# Editing a nanobody against an ABM domain-containing protein

The target is an ABM domain-containing protein from Eubacteriales, possibly a single domain of it: MIIAITSFKTKPGQRSEFVELAQDCIKGTHAEKGNVMYEALLAPEDENTVFYIEQWENLETAVAHLQAPHYLAFSQKSVELRVGEPKVELFNAEKLTPEDFRKIFDNIPKTK

The starting nanobody, numbered sequentially along its chain, is: QVQLVESGGGLVQAGGSLRLSCAASGSISGALFQGWYRQAPGKQRELVAAIISGTYTIYADSVKGRFTLSRDNAKNTVYLQMNSLKPEDTAVYYCNVIASFHYWGQGTQVTVSS

Here is the predicted structure of the unmutated complex.
């Protein structure tokens, strides 16, 4: 499973308009094969940053998203609202079940 | 506006090597995606290798260990070193860059004879 944390920096005063432009892309992304989650998050203390939290079934589907018409349209239309290109952090991760979590806890080395 | 020009394709015997180049007319070092796709006759275009966010280099499973992606930011050029070529690597190879705009090269033919 792939987790992506993507950040965009917006020009001063442009974050609300940036998020408005993003809505069609978010909706289209939810319909893509392999998308589990794709949400824009606003940092209240940083008026010029928009984060995306993304979950994809695998790297192939995450990369295919970059070719989607709704993403390319958003990327182009948002140029005047943002500073530079997005930064992406990728994680190959496995979601823990409650059972997995308990096994990890039970195996934590105890103090002497 | 950035233009991409591929070069380095050609005819090569199985087991041989080629180095593809993608020269950009402007800076691409900050691009979200810089990489290569290929399309064989009658098949869909497929990812070969890419650099994502300047940080993550990824390869299709079919080329891992044989192909190496690199870049020269001073020359605005991305390279694909292709070693141990097989007939199934025969395709048109396309450079792709995703930044503010989506750029494709015109393609370069790679033909691997058995």
């Amino acid at each position: 499973m792939i987790i992506a944390i993507t950040s965009f920096k917006t020009k001063p005063g442009q974050r609300s308009e940036f998020v408005e432009l993003a809505q069609d892309c978010i909706k289209g992304t939810h319909a893509e094969k392999g998308n589990v989650m794709y949400e824009a998050l606003l940092a209240p203390e940083d008026e010029n940053t928009v984060f995306y939290i993304e979950q994809w079934e695998n790297l192939e589907t995450a990369v295919a998203h970059l070719q989607a018409p709704h993403y390319l349209a958003f990327s182009q239309k948002s140029v005047e609202l943002r500073v530079g290109e997005p930064k992406v952090e990728l994680f190959n991760a496995e979601k823990l079940t409650p059972e997995d979590f308990r096994k990890i806890f039970d195996n934590i080395p105890k103090t002497k | 506006q950035v233009q991409l020009v591929e070069s380095g394709g050609g005819l090569v015997q199985a087991g041989g090597s080629l180095r593809l180049s993608c020269a950009a007319s402007g800076s691409i070092s900050g691009a979200l995606f810089q990489g290569w796709y290929r399309q064989a006759p009658g098949k869909q275009r497929e990812l070969v290798a890419a650099i994502i966010s300047g940080t993550y280099t990824i390869y299709a499973d079919s080329v891992k260990g044989r192909f190496t992606l690199s870049r020269d930011n001073a020359k605005n050029t991305v390279y694909l070193q292709m070693n141990s070529l097989k007939p199934e690597d025969t395709a048109v190879y396309y450079c792709n860059v995703i930044a503010s705009f989506h750029y494709w090269g015109q393609g370069t033919q790679v033909t691997v004879s058995s």

All structures and binding outcomes here are computational predictions, and none comes from an assay.

## Round 1: S53E/Y56R/A99K

Does the S53E/Y56R/A99K variant outperform the template, meaning the best design so far? No, it is predicted to bind far worse.

In the starting binder, S53 and Y56 of CDR2 hydrogen-bond to the backbone of the target's strand at V88 and L90, while the backbone of CDR3's A99 bonds to the target's helical S75. With three charged replacements, the variant cannot be placed reliably, and no single edit can be blamed.

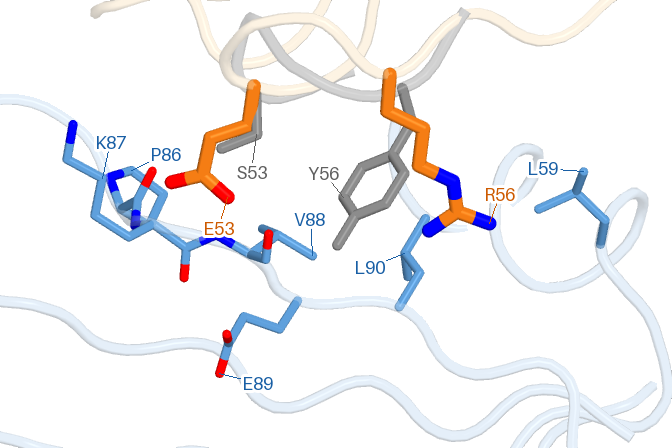
Y56R and S53E are laid onto the earlier pose near target V88, E89 and L90, with old side chains gray, new ones orange and target residues blue. Dashes in these pictures mark polar contacts in a single prediction; a bond that most other predictions lack is treated as absent in the text.

## Round 2: S100R

How does S100R rate as an edit? Beneficial to predicted binding, most likely, and it becomes the template.

In CDR3, serine touches the target's V79 and hydrogen-bonds to its E85 through both side chain and backbone. Arginine keeps the V79 contact and backbone bond, and reaches the target's E80 to form a salt bridge. That charge pairing plausibly outweighs losing both serine's side-chain bond and the bond from binder A99 to target S75.

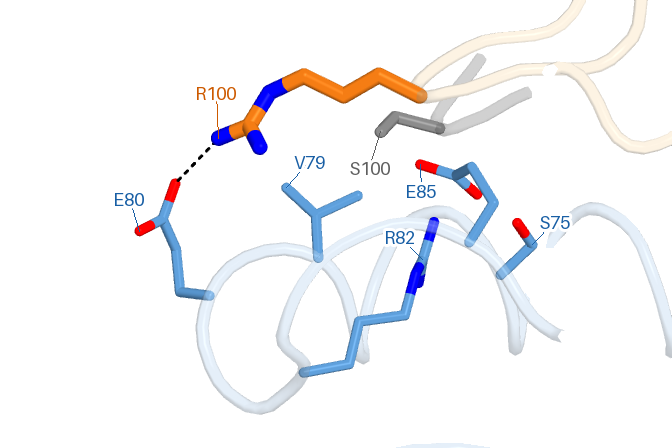
S100R is shown beside target V79, E80 and E85.

## Round 3: S53W

Is predicted binding worse or better with S53W? Far worse.

The binder's small serine nestles against target V88 and hydrogen-bonds to its backbone. Tryptophan yields no dependable pose, perhaps because its large ring neither fits the space nor reproduces the bond.

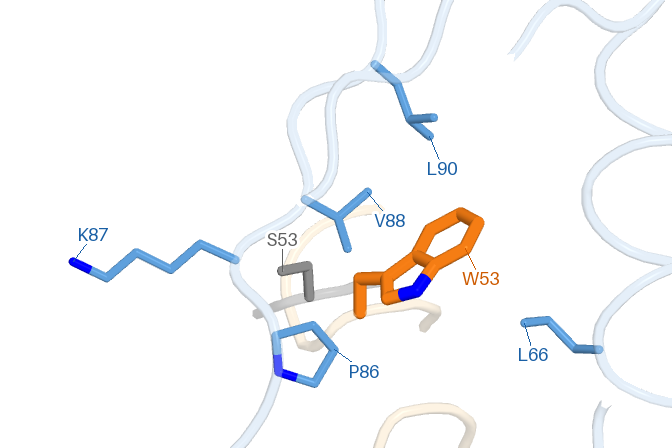
S53W is shown near target P86, K87 and V88.

## Round 4: N96G

What is the best estimate: does N96G strengthen, weaken or preserve binding? It weakens it greatly, by this prediction.

N96, at the base of CDR3, hydrogen-bonds to Q67 on a target helix. Glycine makes no lasting contact, and a new bond from binder H102 to target S75 does not compensate. The pairing of amides probably matters, though glycine may also loosen the loop.

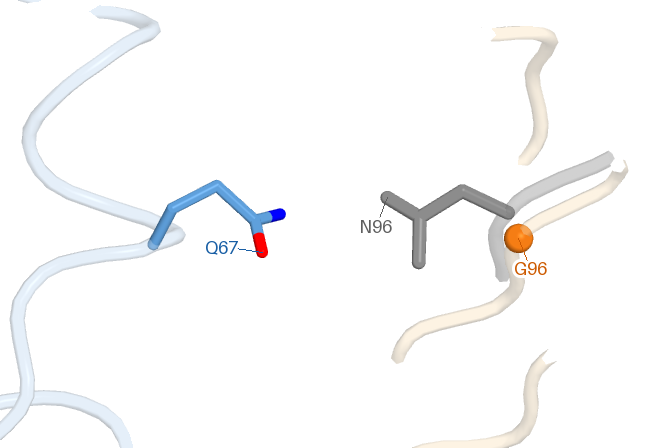
N96G is shown beside target Q67.

## Round 5: I98N/A99L/H102S

Could I98N/A99L/H102S weaken the interaction? Yes, it is predicted to weaken it severely.

All three edits lie in CDR3. Position 98 trades nonpolar contact with target L66 for a hydrogen bond to its backbone, and L99 presses against target E85, which alanine only grazed. S102 loses histidine's bond to target Q67 and most of its contact with L72. The binder's I52 also replaces F33 against L66. Disturbed hydrophobic packing may be the cost, but the edits cannot be separated here.

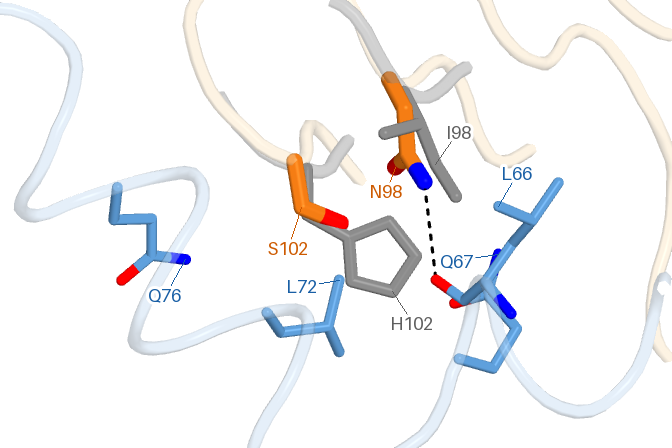
I98N and H102S are shown with target L66, Q67 and L72.

## Round 6: Y56R

Does Y56R alone outperform the template? No, its predicted binding falls far short.

The binder's tyrosine lies against target E89 and L90 and hydrogen-bonds to the L90 backbone. Arginine might seem a natural partner for that glutamate, yet it finds no stable contact and the binder adopts another pose. The ring and its hydroxyl appear to help set the docking position.

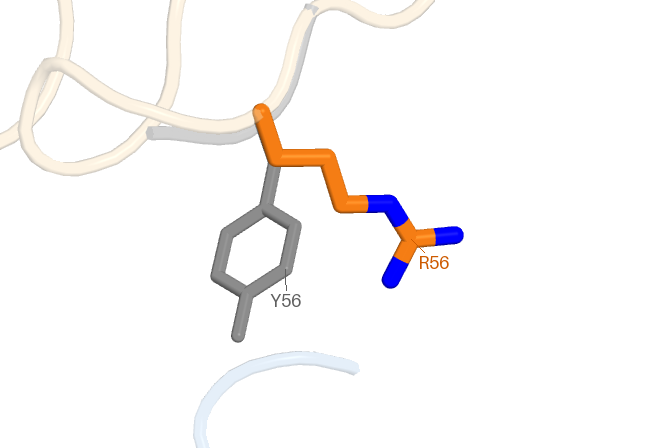
Y56R is shown with the old binder laid onto the new pose, with no target residue near enough to draw.

## Round 7: G30Y

How should G30Y be rated? Harmful to predicted binding, most likely.

Glycine and tyrosine at this CDR1 position both only skim the target's E85, so the contacts do not explain the loss. The loop may need glycine's backbone freedom.

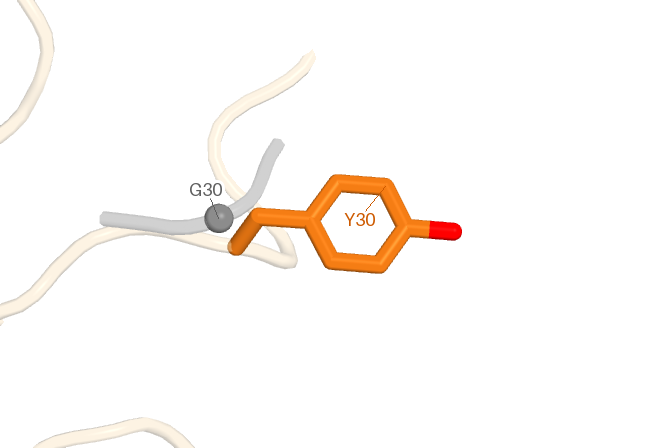
G30Y is shown with no target residue near enough to draw.

## Round 8: H102S

Is binding worse or better with H102S alone? Neither; the prediction is about unchanged, and the template stays.

The binder's histidine bonds to target Q67 and rests against L72, whereas serine merely brushes L72. These contacts seem dispensable, unlike the bond from binder N96 to the same glutamine. Round 5's loss therefore probably involves I98N, A99L or the combination.

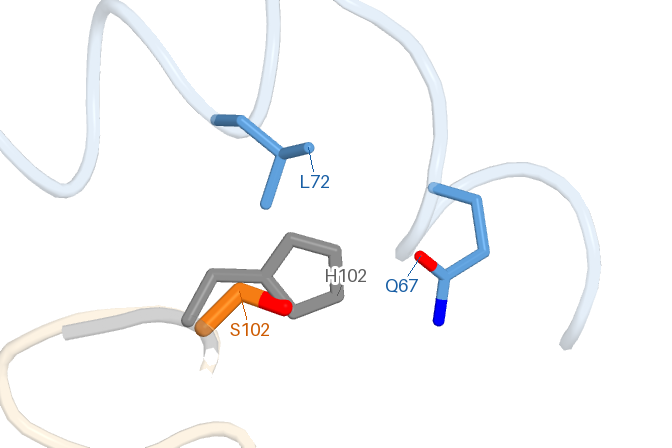
H102S is shown beside target Q67 and L72.

## Round 9: R100Y

Would R100Y be expected to strengthen, weaken or preserve binding? It weakens it, by this estimate.

Tyrosine retains the contact with target V79 and the backbone bond to E85, and also meets G84. However, the salt bridge to target E80 disappears, as does binder L32's contact with target L66. A neutral ring seems a poor exchange for a positive charge beside these glutamates.

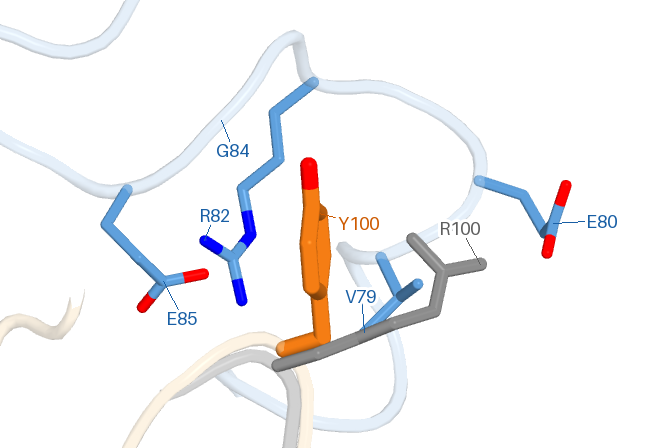
R100Y is shown among target V79, E80, G84 and E85.

## Round 10: I58V/N96L/R100F

Could I58V/N96L/R100F weaken the interaction? Yes, a large loss is predicted.

Valine shortens the CDR2 side chain that meets target L59 and V63, leucine cannot hydrogen-bond to target Q67, and phenylalanine cannot pair with target E80. No trustworthy pose emerges. Rounds 4 and 9 make the last two edits suspects, without isolating either.

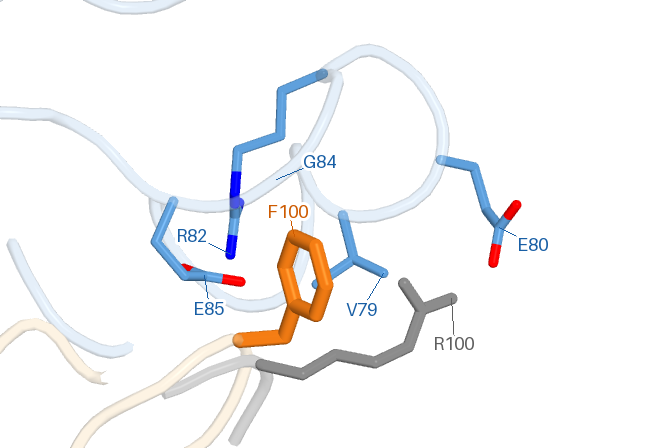
R100F is laid onto the earlier pose near target V79, E80 and E85.

## Round 11: F101M

Does F101M outperform the template? No, the two are predicted to bind alike, so the edit is not kept.

Flexible methionine settles against target Q76, which the CDR3 phenylalanine only grazes, while binder L32 loses contact with target L66. The changes may offset each other, and an aromatic ring seems unnecessary here.

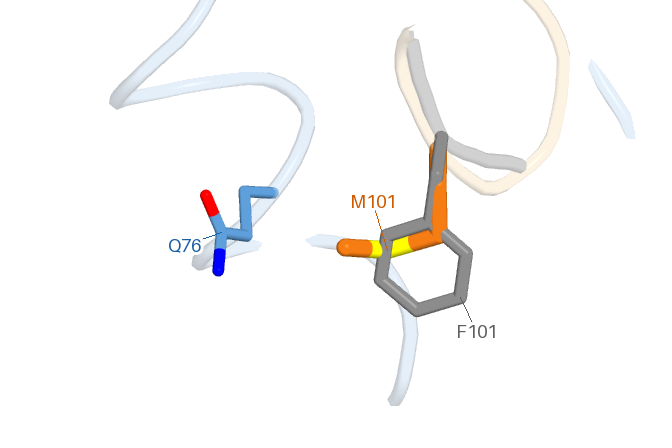
F101M is shown beside target Q76.

## Round 12: R100I

How does R100I rate? Very harmful to predicted binding, most likely.

Arginine's links to target V79, E80 and E85 give way to a complex with no reliable arrangement. Losing the charge seems insufficient to explain this, since serine and tyrosine both dock. Isoleucine branches close to the backbone and may hinder the loop shape that bonds to E85.

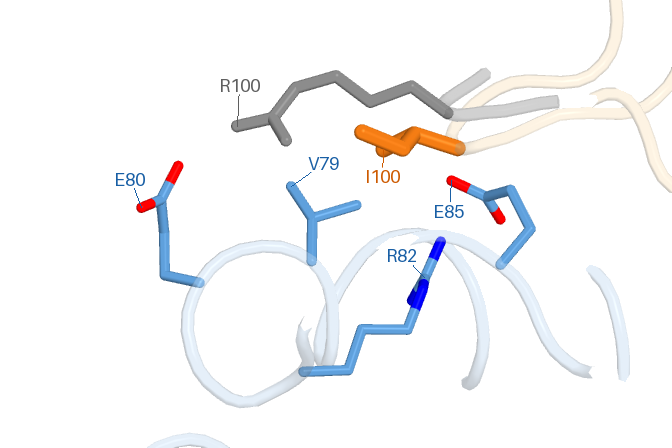
R100I is laid onto the earlier pose near target V79, E80 and E85.

## Round 13: F33Y

Is predicted binding worse or better with F33Y? Worse.

The CDR1 phenylalanine sits against the target's helical L66. Tyrosine makes only glancing contact with target V63, L66 and Q67. Its added hydroxyl probably fits poorly on this largely nonpolar patch.

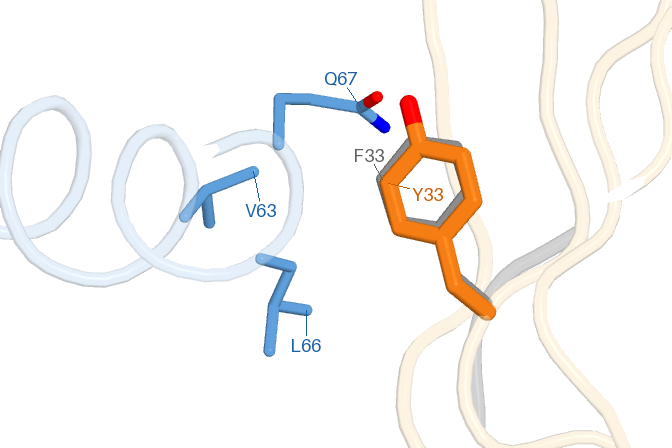
F33Y is shown with target V63, L66 and Q67.

## Round 14: Y56V/R100H/H102V

What is the best estimate for Y56V/R100H/H102V: stronger, weaker or preserved binding? Much weaker, by this prediction.

Binder V56 gives up tyrosine's hold on target E89 and L90 and only brushes V88. H100 loses the links to target E80 and E85, lying instead along S75, Q76 and V79 with a backbone bond to Q76. V102 keeps target L72 but loses the Q67 bond.

Elsewhere, binder F33 and L47 gain contacts around target V63, while Y37 and I58 lose some. Losing the strand contacts is a plausible cause, though not an isolated one.

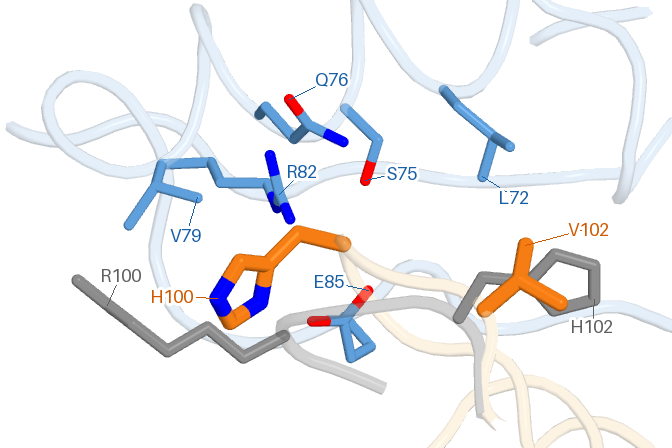
R100H and H102V are shown near target L72, S75, Q76 and V79, with the old binder laid onto the new pose.

## Round 15: S53I

Could S53I weaken the interaction? Yes, it is expected to weaken it drastically.

Isoleucine might appear to suit the target's V88, but it lacks serine's hydroxyl for bonding to that residue's backbone. As with tryptophan, the binder finds no convincing pose, suggesting that this position needs a small, polar side chain.

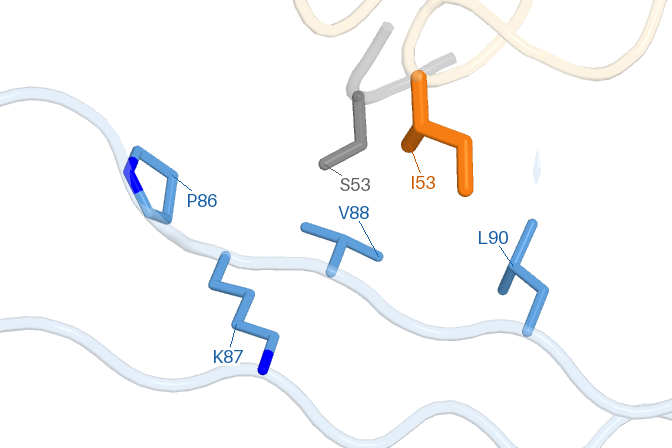
S53I is shown near target P86, K87 and V88.

## Round 16: F33L/T57I/R100G

Does F33L/T57I/R100G outperform the template? Yes, it is predicted to bind better, and all three edits are carried forward.

Binder L33 preserves the nonpolar contact with target L66, and position 57 in CDR2 has no persistent target contact before or after. G100 surrenders the V79 contact and E80 salt bridge, but its backbone now bonds to target S75 and the backbone of Q76, as well as E85. Glycine may let CDR3 lie closer to the helix, although no edit can take sole credit.

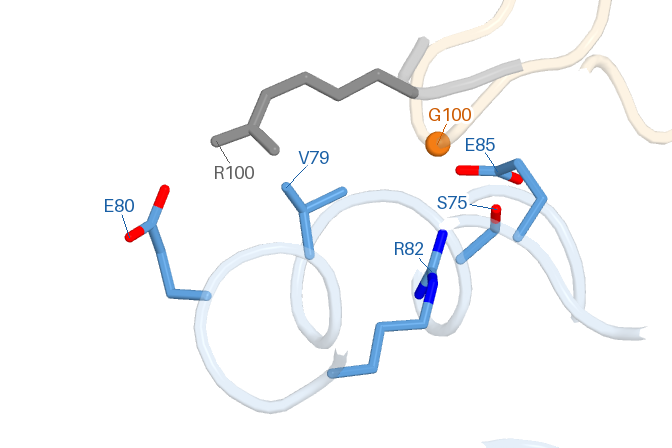
R100G is shown among target S75, V79, E80 and E85.

## Round 17: Y56R

How does Y56R rate on this template? Very harmful to predicted binding, most likely.

The edit removes the tyrosine that lies along target E89 and L90 and bonds to the L90 backbone, and no credible pose remains. The new template apparently depends on this anchor too.

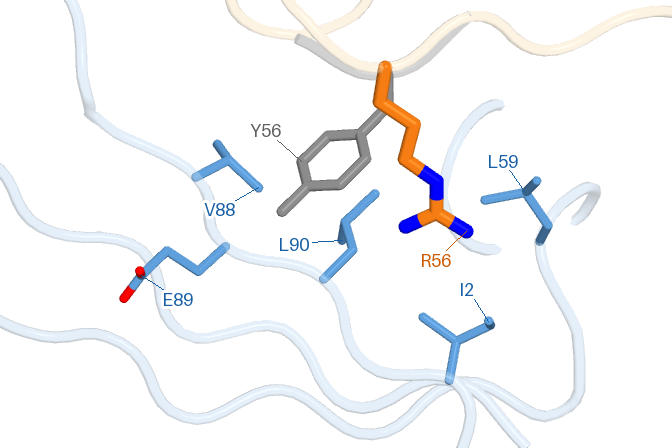
Y56R is laid onto the earlier pose near target V88, E89 and L90.

## Round 18: I98Y

Is predicted binding worse or better with I98Y? Far worse.

In CDR3, isoleucine fits against target L66, while the tyrosine variant cannot be positioned with confidence. A long ring with a polar tip probably crowds this hydrophobic spot.

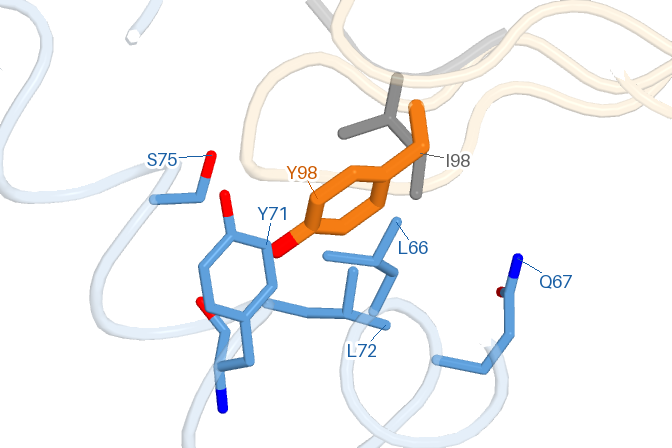
I98Y is laid onto the earlier pose near target L66, Y71 and L72.

## What the target wants

The best design comes from round 16. It differs from the start by F33L/T57I/S100G and is predicted to bind better, with a confidently modelled interface.

Its sequence is: QVQLVESGGGLVQAGGSLRLSCAASGSISGALLQGWYRQAPGKQRELVAAIISGTYIIYADSVKGRFTLSRDNAKNTVYLQMNSLKPEDTAVYYCNVIAGFHYWGQGTQVTVSS

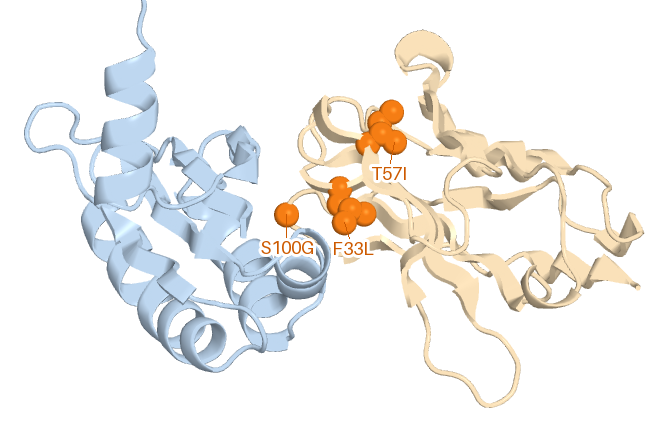
The final complex shows the target in pale blue and the binder in pale orange, with side chains that differ from the start as orange spheres.

Along the target's V88–L90 strand, the predictions favor a small hydrogen-bonding serine at binder position 53 and tyrosine at 56. They disfavor bulky hydrophobic residues at 53 and arginine at 56.

On the helical face, they favor nonpolar side chains: binder L32, L33 and I98 around target L66, and I58 against L59 and V63. Tyrosine is best avoided at 33 and 98. Target Q67 takes hydrogen bonds from binder N96, framework Y37 and H102; the asparagine appears important, while Y37 is never edited.

Near target S75–E85, the predictions favor either arginine at binder position 100, reaching E80, or glycine bonding through its backbone, the latter seen only alongside F33L/T57I. Tyrosine and especially isoleucine fare worse there. Binder position 30 prefers glycine to tyrosine, while 101 tolerates methionine and 102 serine with little predicted change.